A phenylalanine on one of the target's helices sits amid the side chains of the starting nanobody, surrounded by residues from two loops and the framework. The target is a cysteine-rich CPCC domain-containing protein from Chryseobacterium. Every structure and binding effect here is predicted by computer, and none is measured at the bench.

Target sequence: MTVFGSTKELNPCPCCNFKTIFEKGNYQICPVCFWEDDGNTDDMKTSSANHMTLKEAKENFKSKGAISDQFLKFVDKESEVKYYKNNYL

Starting nanobody: QVQLVESGGGLVQAGGSLRLSCAASGSISNIKILGWYRQAPGKERELVAAIIDGVRTVYADSVKGRFTISRDNAKNTVYLQMNSLKPEDTAVYYCNFFRSSGGRLPGEPDDYWGKGTPVTVSS

Predicted complex (target, then binder):
């Protein structure tokens, strides 16, 4: 049985900026880039959950499609069809 | 701290079905990636199926539509239902629980592997 989903808008992932996160800082894994959202938004801070800085994760996503090679097999190949990207101001 | 035991493997004819089980000695509700891998002789271990964040499933292209991963948190068990089996599915099947580093104690392992259960699909 499918439970009716939340009407709350999804939050943008700090790494890839796709709207994928239900609750900020709750260690959800983003299906687009595989960033584990530990609440960190500082590019230069090393994330213990992800074992890299947010800046490193962003560069890896841009060049590879995930925060690291080991997670490429888990990312959602249809992410651009399923999720909206957040616009920066 | 988590021990994993696979069961349900064996010999089956092509077109047949098997259901693999992976029983965990502890709770699986906090494990971020619950997965099945397989390794055929002379090949590298490959992902078969995974449950990510408890809700999203991923399948290798070669098994989509034939295999279904599922879990039962009350029994701390992950299943792999394998239908329409082919000789190419012959391998040792391993379950793997990948715990995210969020909340992980120093020195605690990042993932856990079972010992494997062999599956042979005869033509």
């Amino acid at each position: 049985m499918t439970v009716f989903g939340s009407t709350k808008e999804l939050n943008p992932c700090p790494c890839c900026n796709f709207k994928t996160i239900f609750e900020k800082g709750n260690y959800q894994i983003c299906p687009v880039c595989f960033w584990e959202d530990d609440g960190n938004t500082d590019d230069m801070k090393t994330s213990s959950a992800n074992h890299m800085t947010l800046k490193e994760a962003k560069e890896n996503f841009k060049s590879k499609g995930a925060i690291s090679d080991q997670f490429l097999k888990f990312v959602d190949k249809e992410s651009e069809v399923k999720y909206y990207k957040n616009n920066y101001l | 701290q988590v021990q994993l035991v696979e069961s349900g493997g064996g010999l089956v004819q092509a077109g047949g079905s098997l259901r693999l089980s992976c029983a965990a000695s502890g709770s699986i509700s906090n494990i971020k990636i619950l997965g099945w891998y397989r390794q055929a002789p002379g090949k590298e271990r490959e992902l078969v199926a995974a449950i990510i964040d408890g809700v999203r499933t991923v399948y290798a292209d070669s098994v989509k539509g034939r295999f279904t991963i599922s879990r039962d948190n009350a029994k701390n068990t992950v299943y792999l239902q394998m239908n329409s089996l082919k000789p190419e599915d012959t391998a040792v099947y391993y379950c793997n629980f990948f715990r995210s580093s969020g909340g992980r104690l120093p020195g605690e392992p990042d993932d856990y592997w079972g010992k494997g259960t062999p599956v042979t699909v005869s033509s």

Numbering runs sequentially along each chain, without an antibody scheme. That phenylalanine is target Phe74, and binder Ile33, Leu47, Ala50, Ile52 and Val58 lie against it. Replacements are always in the binder, and each trial is built on and compared with the best design so far.

Q: Can you tell me whether Ile31 to Phe in CDR1, with Gly102 to Ser in CDR3, affects binding?

A: It doesn't appear to, by prediction, so the starting design stays. Neither side chain at 31 keeps in touch with the target. Gly102 grazes target Tyr27 and Glu36, while serine rests against Tyr27, with no net benefit in this pairing.

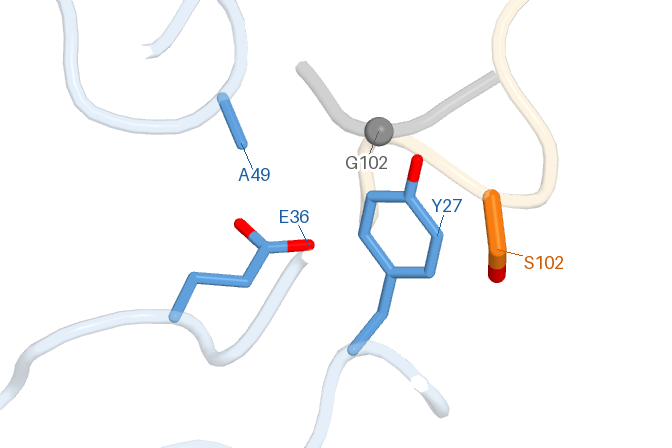
Gly102 to Ser near target Tyr27, Glu36 and Ala49, with the old side chain gray, the new one orange and target residues blue. The close-ups each come from a single predicted structure, whose polar contacts are dashed; the text counts only contacts that most of the models share.

Q: What is your call on Ser101 to Ile with Gly102 to Pro, both in CDR3: keep, cut or indifferent?

A: Indifferent; predicted binding is about flat, and neither is carried forward. Ser101 lies against target Ala49, whereas isoleucine only brushes target Tyr27. Proline, like the glycine before it, skims Tyr27. The added hydrocarbon seems to find nowhere to bury itself.

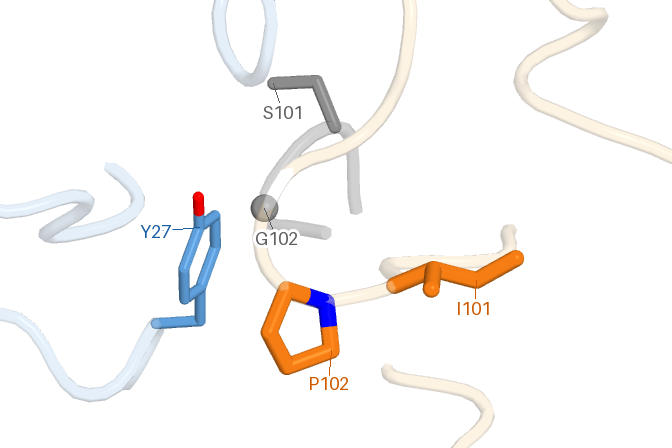
Ser101 to Ile and Gly102 to Pro beside target Tyr27, with the old binder laid onto the new pose.

Q: Does Phe98 to Lys with Gly102 to Pro, both in CDR3, sacrifice binding strength?

A: Yes, predicted strength drops, and the pair is rejected. Proline now leans on target Tyr27, but Lys98 holds no contact where phenylalanine meets target Phe71. Losing that aromatic pairing is the likelier cause, though neither replacement is tested alone.

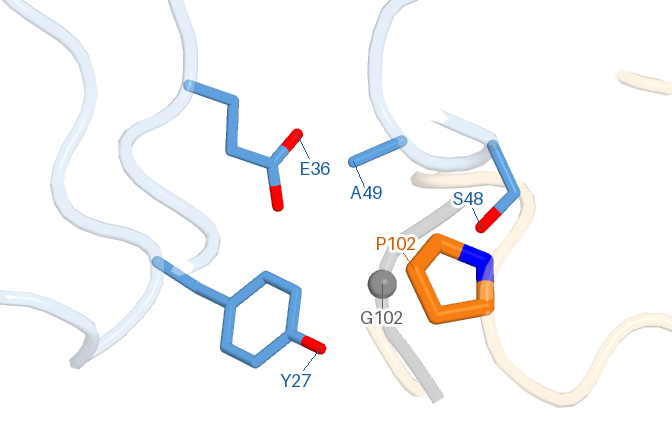
Gly102 to Pro among target Tyr27, Glu36, Ser48 and Ala49.

Q: What does Arg56 to Ile, in CDR2, do to the binder's affinity?

A: It lowers the predicted affinity, so arginine stays. Arg56 hydrogen-bonds to the backbone of target Phe74 and lies along target Asp76. The isoleucine variant cannot be placed reliably, so its contacts are unknown. A short, branched side chain may lack the reach this position needs.

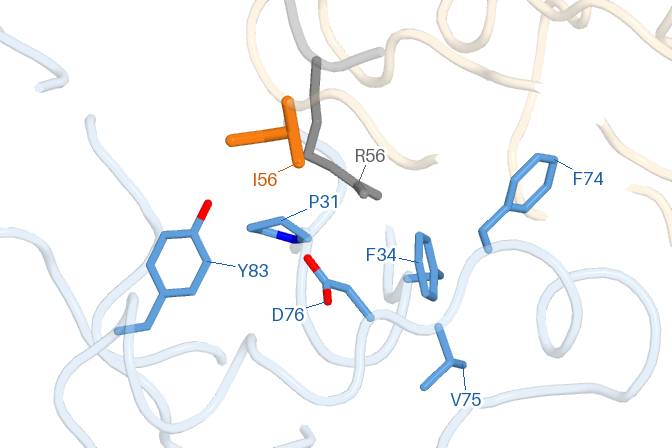
Arg56 to Ile near target Pro31, Phe74, Asp76 and Tyr83.

Q: Would Ile52 to Asn in CDR2, with Phe98 to Glu in CDR3, likely compromise the binder's hold?

A: Yes, the predicted hold is far weaker, and both are discarded. Ile52 covers target Phe34 and Phe74, and Phe98 meets target Phe71. No trustworthy complex emerges for the variant, but putting polar and charged groups against these rings plausibly forfeits hydrophobic burial.

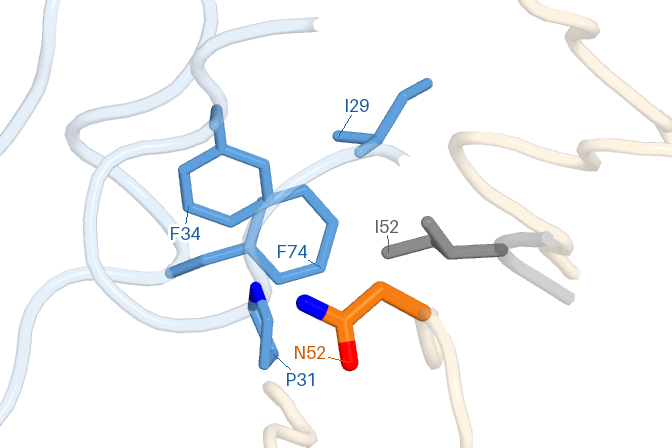
Ile52 to Asn near target Ile29, Pro31, Phe34 and Phe74.

Q: Can you tell me whether Ala50 to Val with Ile52 to Phe, both in CDR2, affects binding?

A: It seems to: predicted binding weakens, and the original residues stay. Both touch target Phe74, and Ile52 also reaches target Phe34. The replacements are still hydrophobic but larger, so crowding is a reasonable guess, although the variant's position is too uncertain to show it.

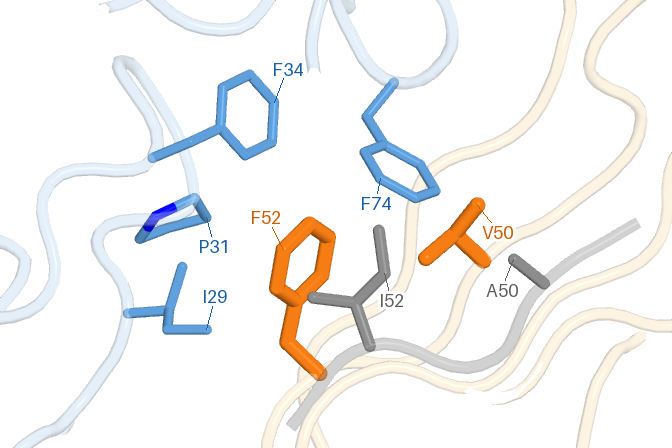
Ala50 to Val and Ile52 to Phe near target Phe34 and Phe74.

Q: What is your call on Asp53 to Thr in CDR2 with Gly102 to Ser in CDR3: keep, cut or indifferent?

A: Keep; predicted binding improves, making this the best design so far. Asp53 touches target Ile29 and hydrogen-bonds to its backbone, while threonine has no lasting contact. Nearby, however, binder Val55 now meets target Pro31, and binder Arg56 bonds to that proline's backbone. Ser102 again rests on target Tyr27. CDR2 may settle better without the aspartate, but the credit belongs to the pair.

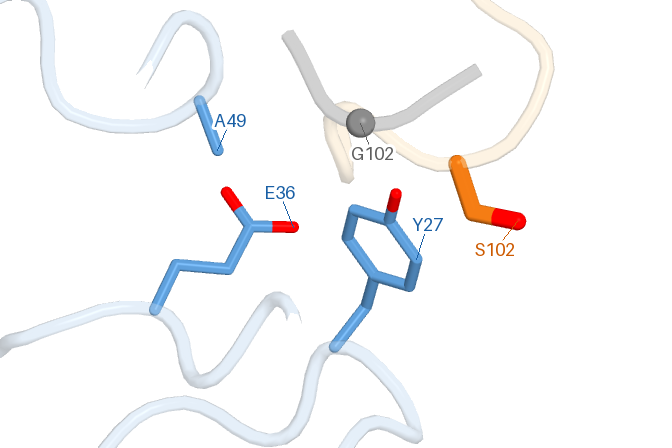
Gly102 to Ser beside target Tyr27, Glu36 and Ala49.

Q: Does Ser100 to Asp, in CDR3, sacrifice binding strength?

A: Yes, the modelled strength falls, so serine stays. Its hydroxyl hydrogen-bonds to target Glu36. Aspartate instead puts a negative charge beside that glutamate, and repulsion probably explains the loss.

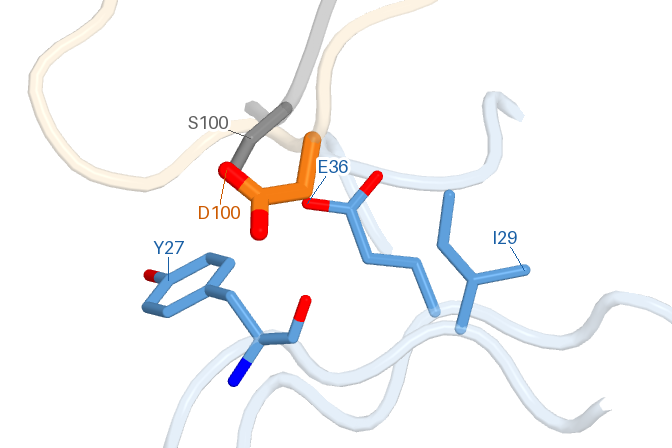
Ser100 to Asp near target Tyr27, Ile29 and Glu36.

Q: What does Arg56 to Phe in CDR2, with Ser100 to Gly in CDR3, do to affinity?

A: The pair raises the predicted affinity and becomes the best design so far. Arg56 touches target Asp76 and hydrogen-bonds to target Ser79 and the backbones of Pro31 and Phe74. Phenylalanine instead nestles among target Phe22, Pro31 and Tyr83, whose rings suit an aromatic partner. Gly100 gives up serine's bond to target Glu36 and merely grazes it.

The binder also shifts. Its Ile52 gains target Pro31 and its Thr53 gains target Phe22 and Gln28, while its Leu47, Val55 and Ser101 leave target Lys73, Pro31 and Tyr27, respectively. The new hydrophobic contacts seem to outweigh the lost bonds.

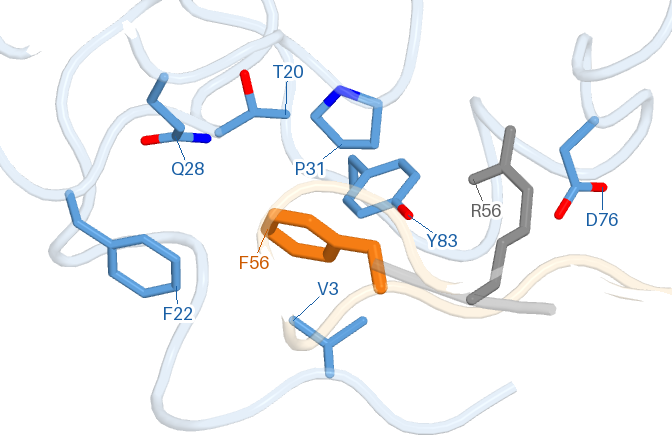
Arg56 to Phe among target Phe22, Pro31, Asp76 and Tyr83.

Q: Would Thr53 to Asn with Phe56 to Arg, both in CDR2, likely compromise the hold?

A: Yes, the predicted hold loosens, and neither is kept. Asn53 retains the hydrogen bond that threonine by now makes to the backbone of target Ile29, but leaves target Phe22 and Gln28. Arg56 trades the ring cluster for backbone bonds and a salt bridge with target Asp76, close to the like charge of target Lys82. The binder shifts, and its Val55 also leaves Phe22. Abandoning that ring may be the cost.

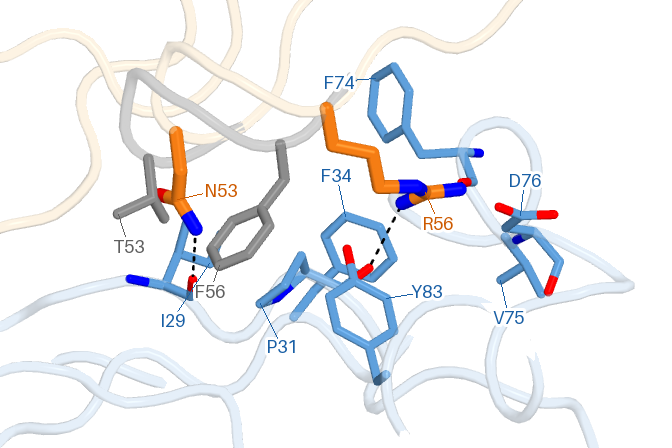
Thr53 to Asn and Phe56 to Arg near target Ile29, Pro31, Phe74 and Asp76.

Q: Can you tell me whether Ile31 to Phe alone, in CDR1, affects binding?

A: It seems to: predicted binding improves, and this is now the best design so far. Neither residue has a stable contact with the target, so the contacts do not explain the gain. The same replacement was part of a neutral pair in the first trial, so context may matter.

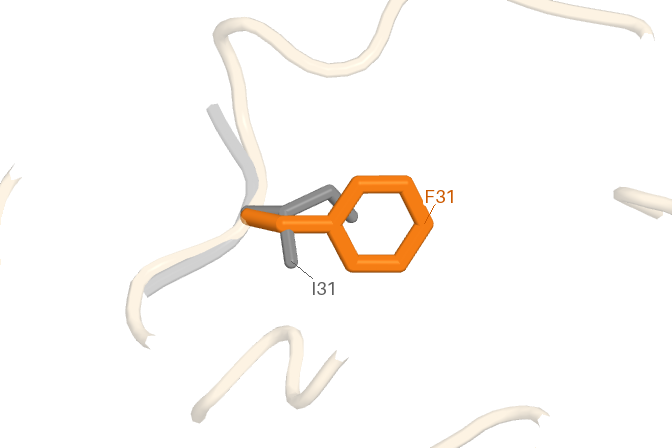
Ile31 to Phe, with no target residue close enough to be drawn.

Q: What is your call on Val55 to Asp with Phe56 to Arg, both in CDR2: keep, cut or indifferent?

A: Cut; predicted binding worsens. Val55 lies against target Phe22, while aspartate finds no partner. Arg56 leaves target Phe22, Pro31 and Tyr83 to pair with Asp76 and the Phe74 backbone. The binder moves, bringing its Ile52 and Val58 onto Phe74 and its Thr53 off Phe22. Apparently, neither the salt bridge nor more contact with Phe74 repays what is lost.

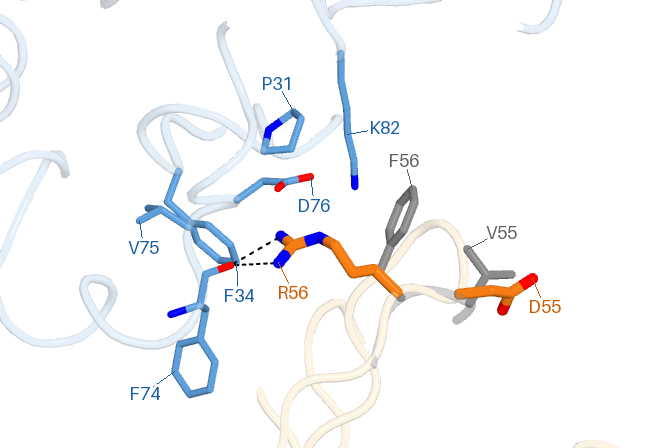
Val55 to Asp and Phe56 to Arg near target Pro31, Phe74 and Asp76, with the old binder laid onto the new pose.

Q: Does Val58 to Ile in CDR2, with Gly100 to Arg in CDR3, sacrifice binding strength?

A: Yes, predicted strength falls sharply, and both are dropped. Ile58 keeps valine's contact with target Asp76 and adds target Phe74. Arginine might seem a natural partner for target Glu36, yet it only brushes Glu36, Asn26 and Tyr27. Meanwhile, binder Ser101 and Ser102 lose their backbone hydrogen bonds to Glu36, suggesting that the long side chain disturbs the loop.

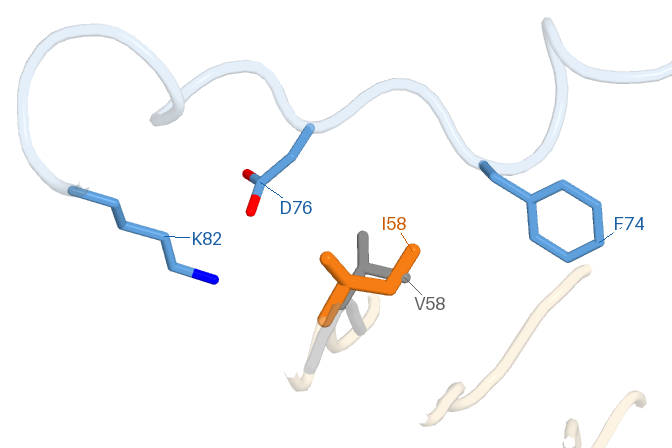
Val58 to Ile near target Phe74, Asp76 and Lys82.

Q: What does Phe56 to Arg alone, in CDR2, do to affinity?

A: It lowers the predicted affinity, so phenylalanine stays. Arginine returns to target Asp76 and the backbones of Pro31 and Phe74. As the binder shifts, its Ile52 loses Pro31 and its Thr53 loses target Phe22 and Gln28, despite some gains elsewhere. This trial isolates position 56: the ring is preferred here, probably both for its own contacts and for how it seats its neighbours.

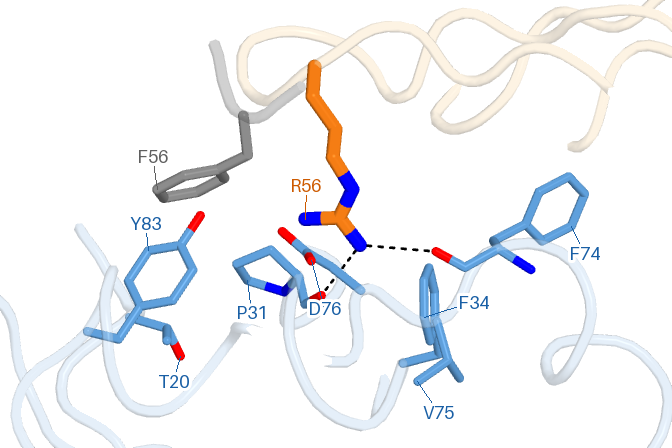
Phe56 to Arg near target Pro31, Phe74, Asp76 and Tyr83.

Q: Would Ile33 to Pro in CDR1, with Val58 to Gly in CDR2, likely compromise the hold?

A: Yes, severely by prediction, and both are rejected. Ile33 spans target Phe34, Phe71 and Phe74, and Val58 touches target Asp76. The variant has no dependable placement. Proline restricts the backbone and glycine removes a side chain, so either could undo the fit.

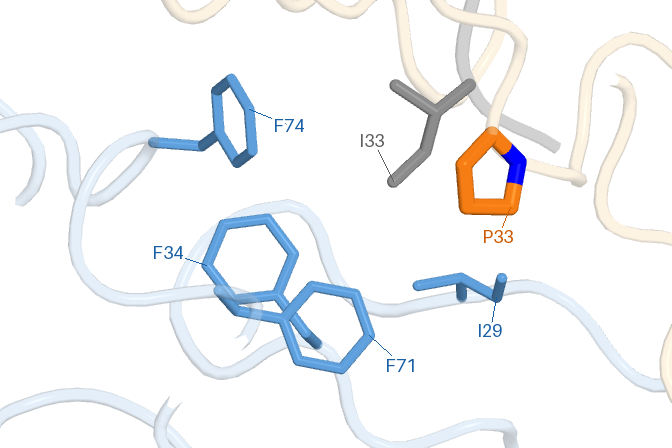
Ile33 to Pro near target Ile29, Phe34, Phe71 and Phe74.

Q: Can you tell me whether Thr57 to Ala in CDR2, with Ser101 to Arg in CDR3, affects binding?

A: It seems to: predicted binding weakens, so neither is retained. Ala57 preserves threonine's backbone bond to target Lys82. Arg101 still touches target Ala49 and adds a bond to target His51, but loses serine's hydrogen bonds to Glu36 and the Ala49 backbone. Binder Ser102 gains a bond to target Glu36, while binder Phe98 leaves target Ile29. The altered CDR3 fit is the likelier cause.

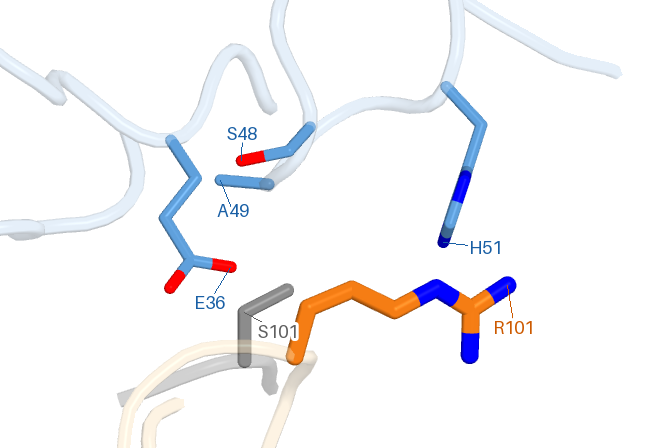
Ser101 to Arg among target Glu36, Ser48, Ala49 and His51.

Q: What is your call on Phe56 to Gln in CDR2 with Ser101 to Asn in CDR3: keep, cut or indifferent?

A: Cut; predicted binding is far worse. Asn101 keeps serine's contacts and adds target His51. Gln56 still touches target Pro31 and hydrogen-bonds to target Ser79 and Tyr83, but leaves Phe22. Binder Thr53 loses target Phe22, Gln28 and Ile29, though binder Ile52 and Val55 pick up contacts. Again, hydrogen bonds seem a poor substitute for the ring at 56.

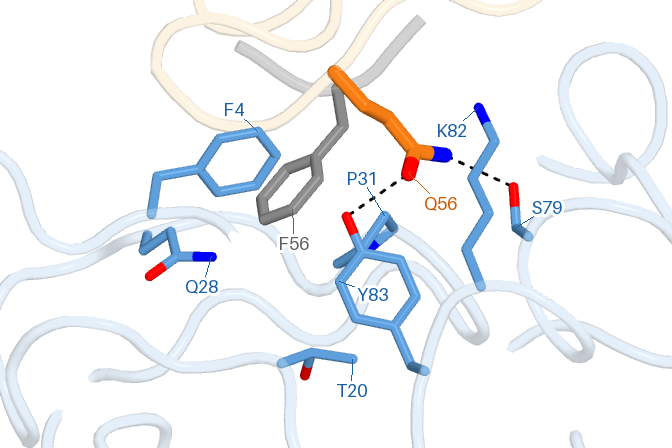
Phe56 to Gln near target Pro31, Ser79, Lys82 and Tyr83.

Q: Does Val55 to Thr in CDR2, with Gly100 to Arg in CDR3, sacrifice binding strength?

A: Yes, predicted strength drops steeply, and the pair is discarded. Threonine resembles valine in shape but is more polar, and only skims target Phe22, which binder Thr53 also leaves. Arg100 again just brushes target Asn26, Tyr27 and Glu36, and binder Val58 and Phe98 lose target Asp76 and Ile29, respectively. Both trials containing Arg100 fare very poorly, which casts suspicion on it without isolating it.

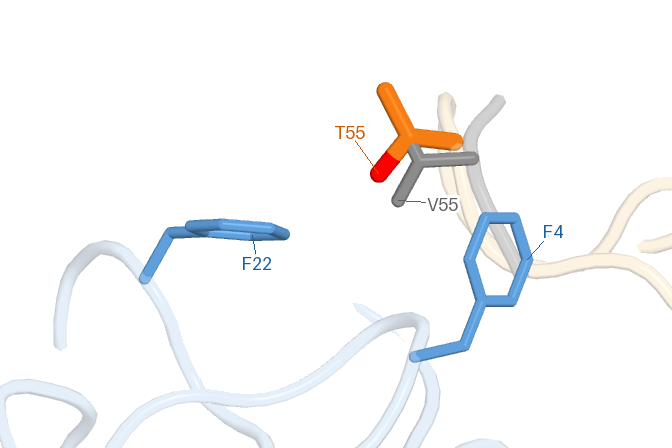
Val55 to Thr near target Phe4 and Phe22.

The best design overall comes from the eleventh trial and carries Ile31 to Phe, Asp53 to Thr, Arg56 to Phe, Ser100 to Gly and Gly102 to Ser. It is predicted to bind far better than the start, with a confidently modelled interface.

Final nanobody: QVQLVESGGGLVQAGGSLRLSCAASGSISNFKILGWYRQAPGKERELVAAIITGVFTVYADSVKGRFTISRDNAKNTVYLQMNSLKPEDTAVYYCNFFRGSSGRLPGEPDDYWGKGTPVTVSS

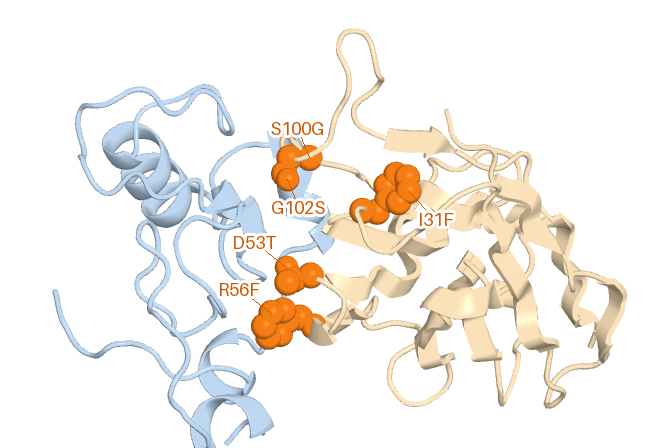
The whole final complex, with the target pale blue, the binder pale orange and side chains that differ from the start as orange spheres.

For this target, the predictions favor hydrophobic cover on two neighbouring patches. Target Phe34, Phe71 and Phe74 are served by binder Ile33, Leu47, Ala50, Ile52 and Phe98. Target Phe22, Pro31 and Tyr83 suit an aromatic ring at binder position 56, flanked by Thr53 and Val55. Binder Phe31 also helps, for reasons the contacts leave open.

Around these patches, the favored design uses small CDR3 residues, Gly100, Ser101 and Ser102, with the serines bonding to target Glu36 through their backbones. Binder Thr57 bonds to target Lys82, and binder Lys64 forms a salt bridge with target Glu78.

The predictions argue against aspartate at binder position 100, and against isoleucine or arginine in place of a ring at 56. On the weaker evidence of paired replacements, they also discourage polar or charged residues at 52, 55 and 98, glutamine at 56, extra bulk at 50 and 52, proline at 33 with glycine at 58, and arginine at 100 or 101.